# Side-chain substitutions in a minibinder against FlgB

The target is the flagellar basal body rod protein FlgB.

Target sequence: MQVTTPLSSALTRYLDLTAEQMKVTAENMANVDTPGYKTKGFDFEQEFLRQMNSSDATGPATAQTRQVDGLVSRPDGNNVSMDREGVQLAKAQLQFKLGVQLLKNEYSMVMSAIHAEAK

Starting binder sequence: SDEDDRNNRILGAALDELINLFAAVLDGELTVDDVRREAPKILDSIPEPVARMLRPVAAKILKILEEEEQ

Computed backbone of the complex, before any changes:
């Protein structure tokens, strides 16, 4: 039996978007030495809420990225900060691990409720 | 329907707030006691159908944070 609830759907979208955050961060870090490269990002909360409001959101979440404002550029035009990207990556990894635990917990609770109804 | 869409927005926003409390403790910006105080306020500010879904989430977050505290 496939278990789908409003919460499990929200958590799945959250996990997909957290994974996209990690992907964007990894791309920025891979380009730390690329002349002219500009750090990319997206507003996580805004994007998550946008996807929660769309009935057409299907498949993996694809964030709409743009250049991150306010970063200091080096003479070659690159503005990647490895310290900033490292912190972003660590945060996204923790959020992903939490999201997985919350999704497992939701599944367990749904299964327990189904079992209790059978009594 | 418009009511389901509103509840989804509320669910998403509240879920994001709860997870941000978790992240803020791990970043050292908040304490576990701050989460114990703030999570019930989030749950009290939203419709019961949504709050009912999120109470177990808040409880799980606190349990994880309390284990990290030790």

Every structure and binding outcome described here comes from computational prediction, and none has been measured.

## Step 1: M to I at position 53

Binder M53, in helix 3, rests against target P6. With isoleucine there, predicted binding is much weaker, and the starting design remains the incumbent. The variant cannot be placed reliably on the target. Both side chains are hydrophobic, so shape is the likely problem: isoleucine branches next to the backbone and lacks methionine's flexibility.

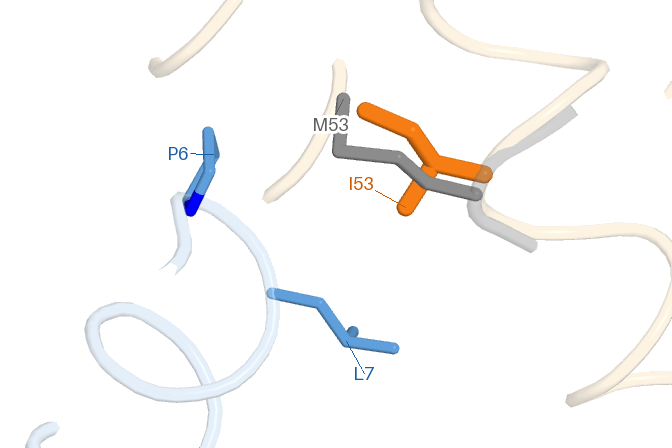
M to I at position 53 near target P6 and L7, with the old side chain in gray, the new one in orange and target residues in blue. In every panel, a dashed line is a polar contact in that particular model; only those that persist from model to model count as bonds in the text.

## Step 2: I to Y at position 61

Further along helix 3, binder I61 touches target L98. Tyrosine makes predicted binding far weaker and is not kept. No trustworthy model of the complex emerges, perhaps because the large ring cannot fit where isoleucine meets the target helix.

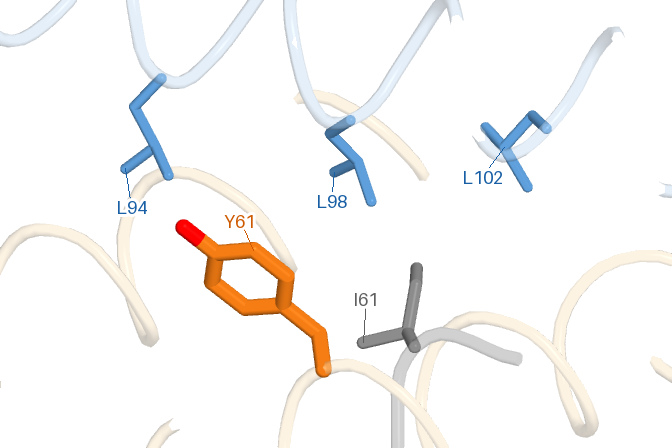
I to Y at position 61, with target L94, L98 and L102.

## Step 3: L to Q at position 26

Binder L26, late in helix 1, lies against target L94. Predicted binding becomes much stronger with glutamine, and this variant is the new incumbent. Q26 still touches L94, and binder I19 gains a contact with target Q95. A polar amide may suit a partly exposed position better than leucine does, but the contacts alone do not explain so large a gain.

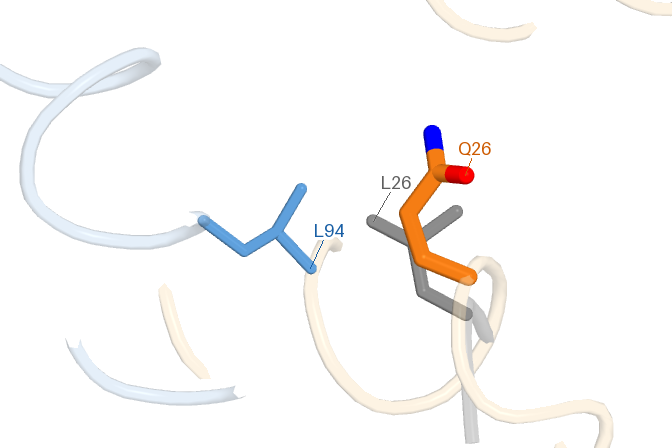
L to Q at position 26, beside target L94.

## Step 4: I to R at position 19

Binder I19, in helix 1, sits among target Y14, Q95, L98 and L102. Arginine weakens predicted binding severely, so isoleucine stays. The model no longer settles on a binding arrangement. Burying a long, charged side chain in this largely nonpolar patch probably costs too much.

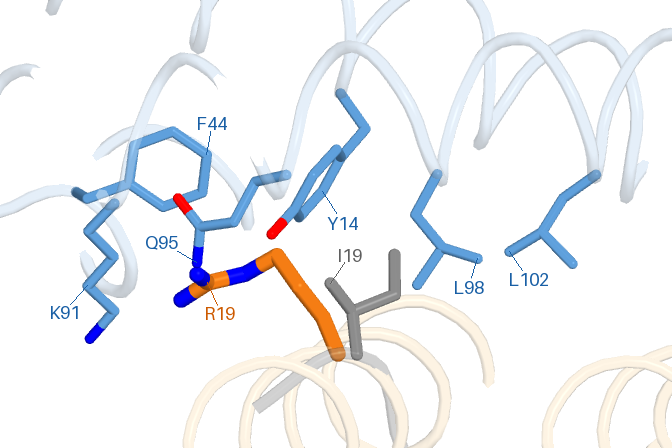
I to R at position 19, laid onto the incumbent's pose, with target Y14, F44, K91, Q95, L98 and L102.

## Step 5: V to Y at position 57

From helix 3, binder V57 contacts target L7 and L102. The tyrosine variant is predicted to bind far more weakly and is set aside. Its placement on the target is uncertain, but an aromatic ring plausibly overfills the space between the leucines.

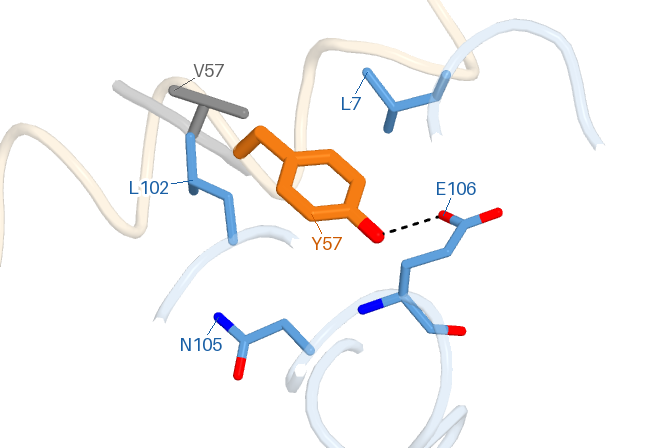
V to Y at position 57, with target L7, L102, N105 and E106.

## Step 6: V to Q at position 57

The same valine, lodged against target L7 and L102, now becomes glutamine. Predicted binding is again much weaker, and V57 is retained. This variant also lacks a dependable bound structure. Glutamine and tyrosine are both longer than valine and both carry a polar group, which suggests that the site prefers something compact and nonpolar.

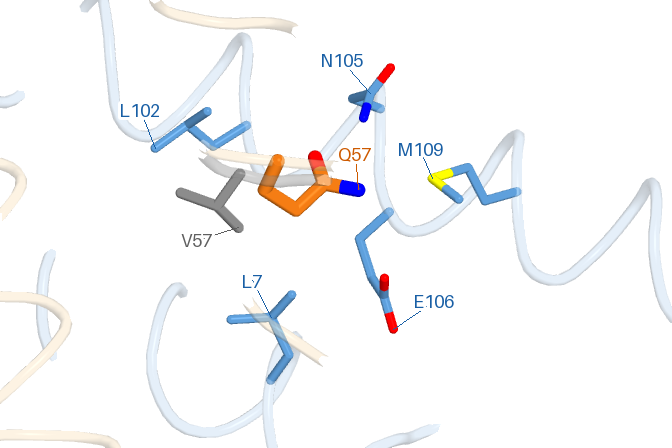
V to Q at position 57, laid onto the incumbent's pose, with target L7, L102, N105, E106 and M109.

## Step 7: I to L at position 19

This substitution exchanges binder I19, which contacts target Y14, Q95, L98 and L102, for its isomer. Predicted binding is weaker, so the incumbent stands.

L19 keeps Y14 and L98 but loses Q95 and L102. Elsewhere, binder L11 parts from target A10, binder K60 parts from target N105, and binder N20 loses its hydrogen bond to target Q95. A new salt bridge from binder D27 to target K91 and a contact between binder D16 and target E45 apparently fail to compensate. The site seems sensitive to where the side chain branches.

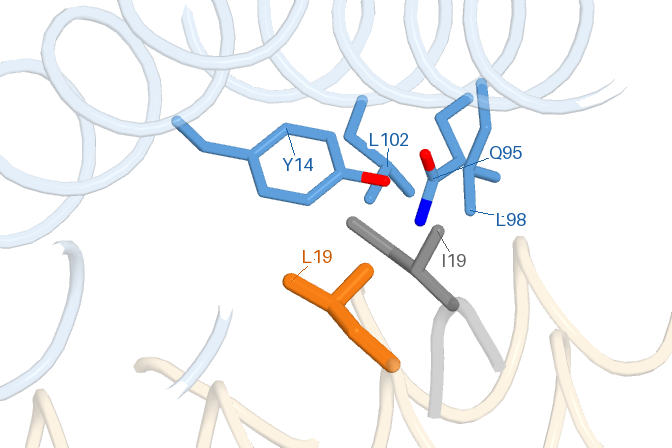
I to L at position 19, with target Y14, Q95, L98 and L102.

## Step 8: M to D at position 53

Aspartate replaces the binder methionine that leans on target P6. The result is weaker predicted binding, and M53 stays. D53 only grazes target L7, and binder L11 loses target A10. A short, charged group is probably poor cover for this nonpolar surface. The penalty is milder than isoleucine's was in the starting design, so hydrophobicity alone is unlikely to be what this position needs.

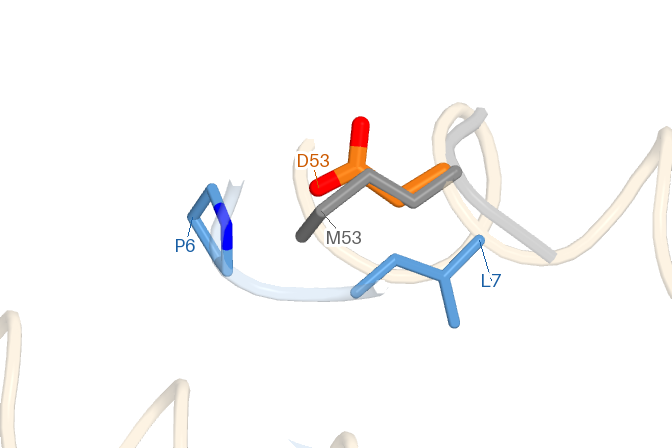
M to D at position 53, with target P6 and L7.

## Step 9: F to N at position 22

Binder F22, in helix 1, lies against target L98. With asparagine, predicted binding is essentially unchanged, and the incumbent keeps F22. N22 still reaches L98, although binder I19 and N20 lose their interactions with target Q95, and binder L11 loses target A10. The ring appears dispensable. Those same contacts vanished in step 7, so they probably do not explain that decline by themselves.

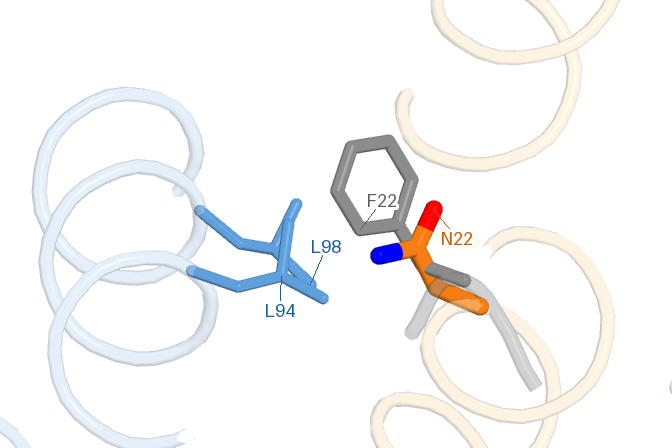
F to N at position 22, with target L94 and L98.

## Step 10: I to A at position 61

In the incumbent, binder I61 touches target L98 and L102. Trimming it to alanine leaves predicted binding far weaker, and the substitution is dropped. The prediction offers no reliable complex. A methyl group presumably leaves a gap against the leucines, and with the tyrosine result this points to a need for medium hydrophobic bulk.

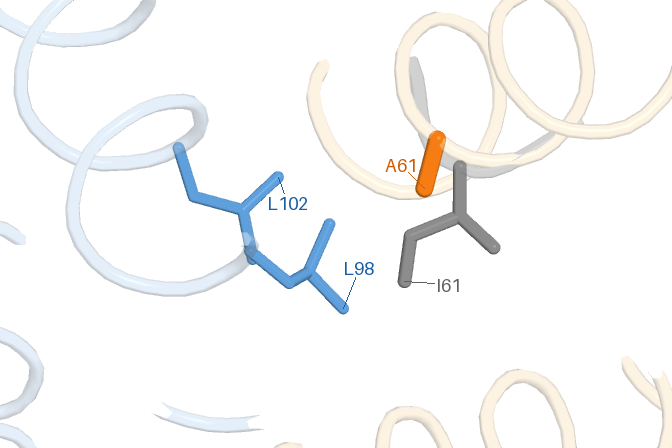
I to A at position 61, laid onto the incumbent's pose, with target L98 and L102.

## Step 11: P to S at position 56

Binder P56, in helix 3, meets target M109. Serine gives much weaker predicted binding, so proline remains. The variant has no well-defined position on the target. Proline's ring may supply both a nonpolar surface for M109 and a backbone constraint that positions neighbouring binder V57, but this step cannot separate those roles.

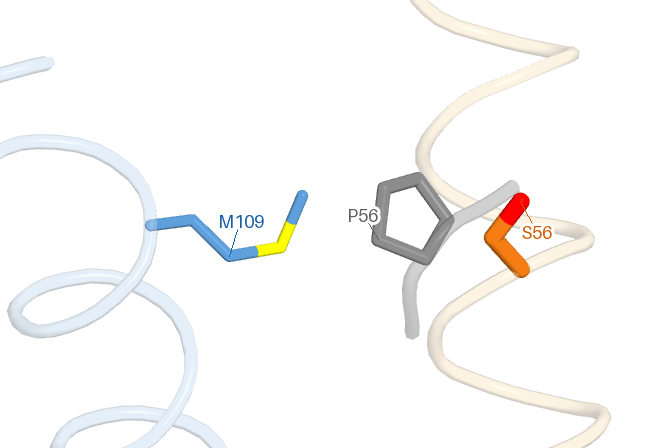
P to S at position 56, laid onto the incumbent's pose, with target M109.

## Step 12: K to S at position 60

Binder K60 extends from helix 3 along target L102 and N105. Predicted binding weakens with serine, and the incumbent holds. S60 forms a hydrogen bond to N105 but no longer reaches L102. Lysine's long hydrocarbon stem is probably worth more here than the new polar bond.

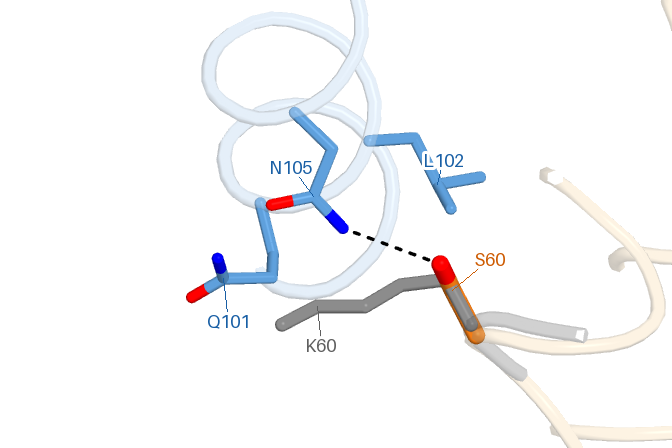
K to S at position 60, with target Q101, L102 and N105.

## Step 13: D to L at position 16

Binder D16, in helix 1, touches target F48 and lies near target E45, which is also negatively charged. Leucine makes predicted binding stronger, and the variant, carrying L16 and Q26, becomes the incumbent.

L16 nestles against target Y14, E45, F48 and L49. The gain likely combines relief of charge repulsion with better coverage of an aromatic and aliphatic patch. It comes even though binder L11 loses target A10 and binder I19 and N20 both let go of target Q95.

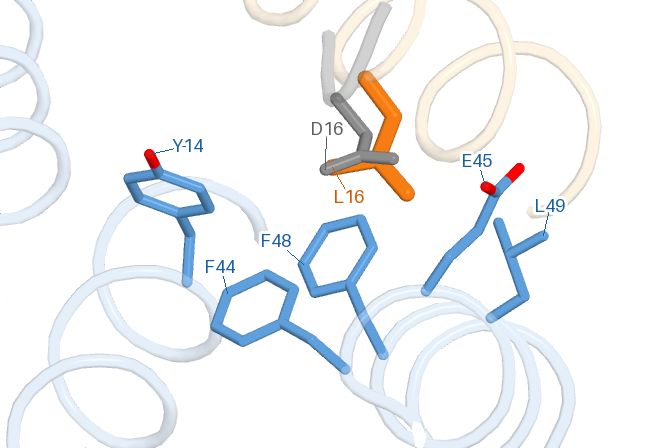
D to L at position 16, with target Y14, F44, E45, F48 and L49.

## Step 14: G to I at position 12

Binder G12, a turn before L16 in helix 1, makes only glancing contact with target F48, L49 and M52. The isoleucine variant has weaker predicted binding and is not carried forward.

I12 contacts target Y14 and F48, and the binder shifts. Binder N8 now meets target L7, binder L15 meets target Y14, and binder R9 trades its packing against target N53 for a hydrogen bond. Meanwhile binder L11 comes away from target P6 and L7. Glycine probably allows a close approach of the helix that a bulky side chain prevents.

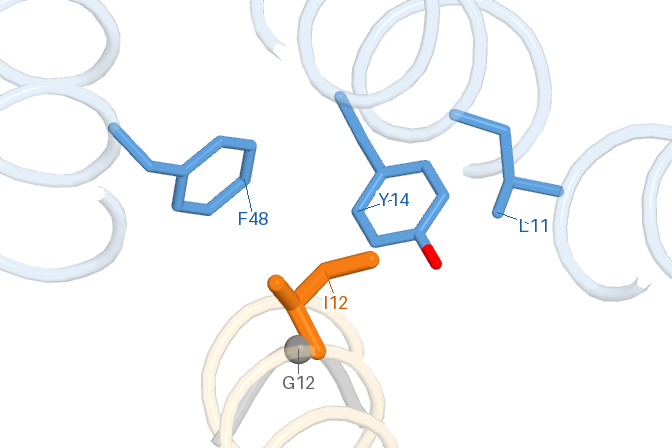
G to I at position 12, with the old binder laid onto the new pose, beside target L11, Y14 and F48.

## Step 15: L to I at position 16

Binder L16 contacts target Y14, E45, F48 and L49. Isoleucine leaves predicted binding about level, and L16 is kept. I16 holds all of those partners except L49. This patch seems to accept either aliphatic shape, unlike the site around binder I19.

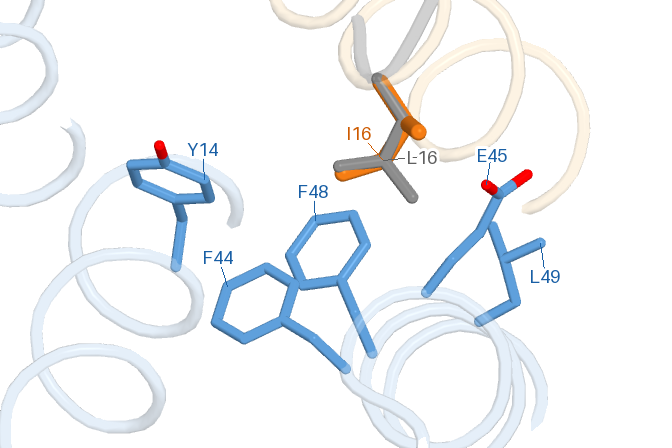
L to I at position 16, with target Y14, F44, E45, F48 and L49.

## Step 16: E to D at position 68

Binder E68, near the end of helix 3, has no persistent contact with the target. Predicted binding hardly changes with aspartate, so the incumbent stays. D68 finds no lasting partner either, and shortening an acid outside the interface would be expected to matter little.

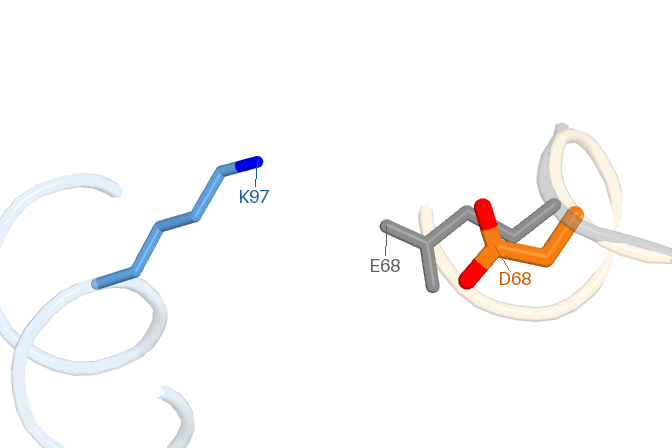
E to D at position 68, with target K97.

## Step 17: L to V at position 62

Binder L62, also in helix 3, does not consistently touch the target. The valine variant is predicted to bind about as well and is not adopted. V62 likewise stays out of the interface, and the fold apparently tolerates the smaller side chain.

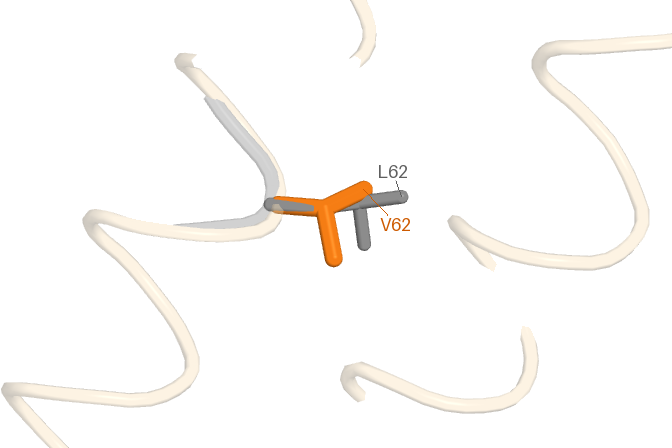
L to V at position 62, with no target residue close enough to be drawn.

## Step 18: K to R at position 60

Arginine replaces the binder lysine that runs along target L102 and N105. There is no appreciable change in predicted binding, and K60 remains. R60 keeps L102 and loses N105, the reverse of serine. Together the variants suggest that reaching L102 is what matters most here.

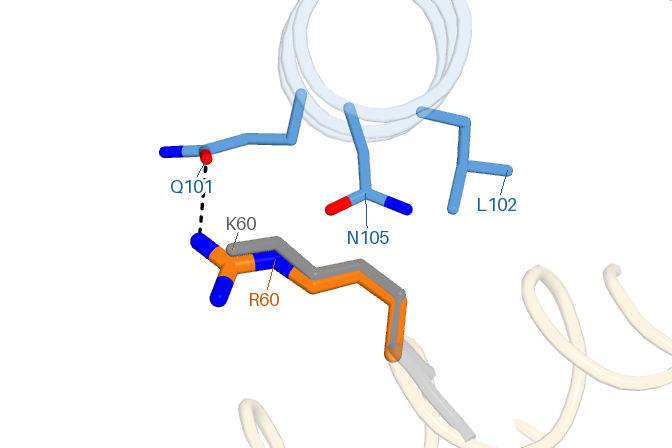
K to R at position 60, with target Q101, L102 and N105.

## The best design and what FlgB favors

The best design is the incumbent from step 13, which carries L to Q at position 26 and D to L at position 16. Its predicted binding is much stronger than that of the start, and its interface is modelled with confidence.

Final binder sequence: SDEDDRNNRILGAALLELINLFAAVQDGELTVDDVRREAPKILDSIPEPVARMLRPVAAKILKILEEEEQ

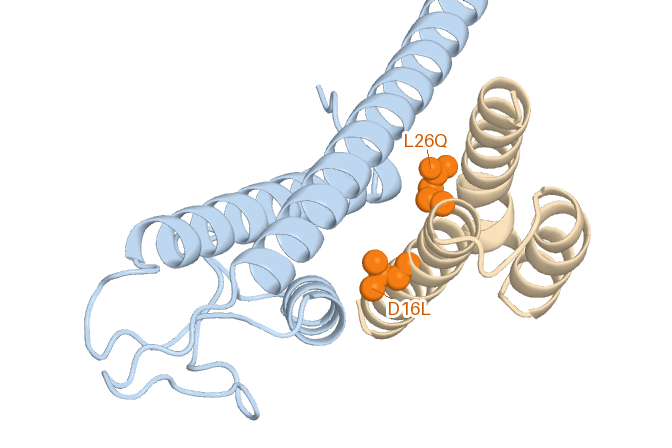
The whole final complex, with the target in pale blue, the binder in pale orange and the side chains that differ from the start as orange spheres.

The predictions favor a closely fitted, mostly nonpolar face built from binder helices 1 and 3. On helix 1, they prefer leucine or isoleucine at position 16, against target Y14, E45 and F48, and isoleucine at position 19, against target Y14 and L98. Glycine suits position 12, glutamine outperforms leucine at position 26, and position 22 accepts phenylalanine or asparagine. Binder R9, L11 and L15 also contact the target, though no step varies them.

On helix 3, the predictions favor flexible methionine at position 53 against target P6, proline at 56 against target M109, and compact valine at 57 between target L7 and L102. That same L102 is best served by a long lysine or arginine at position 60 and a medium-sized hydrophobe such as isoleucine at 61. Conservative substitutions at positions 62 and 68 make little difference.

The models argue against an acid at binder position 16 or 53, arginine at 19, added bulk at 12, 57 or 61, and small replacements at 56, 60 or 61. At positions 19 and 53, even exchanging one hydrophobic side chain for another weakens predicted binding, so shape appears to matter there along with chemistry.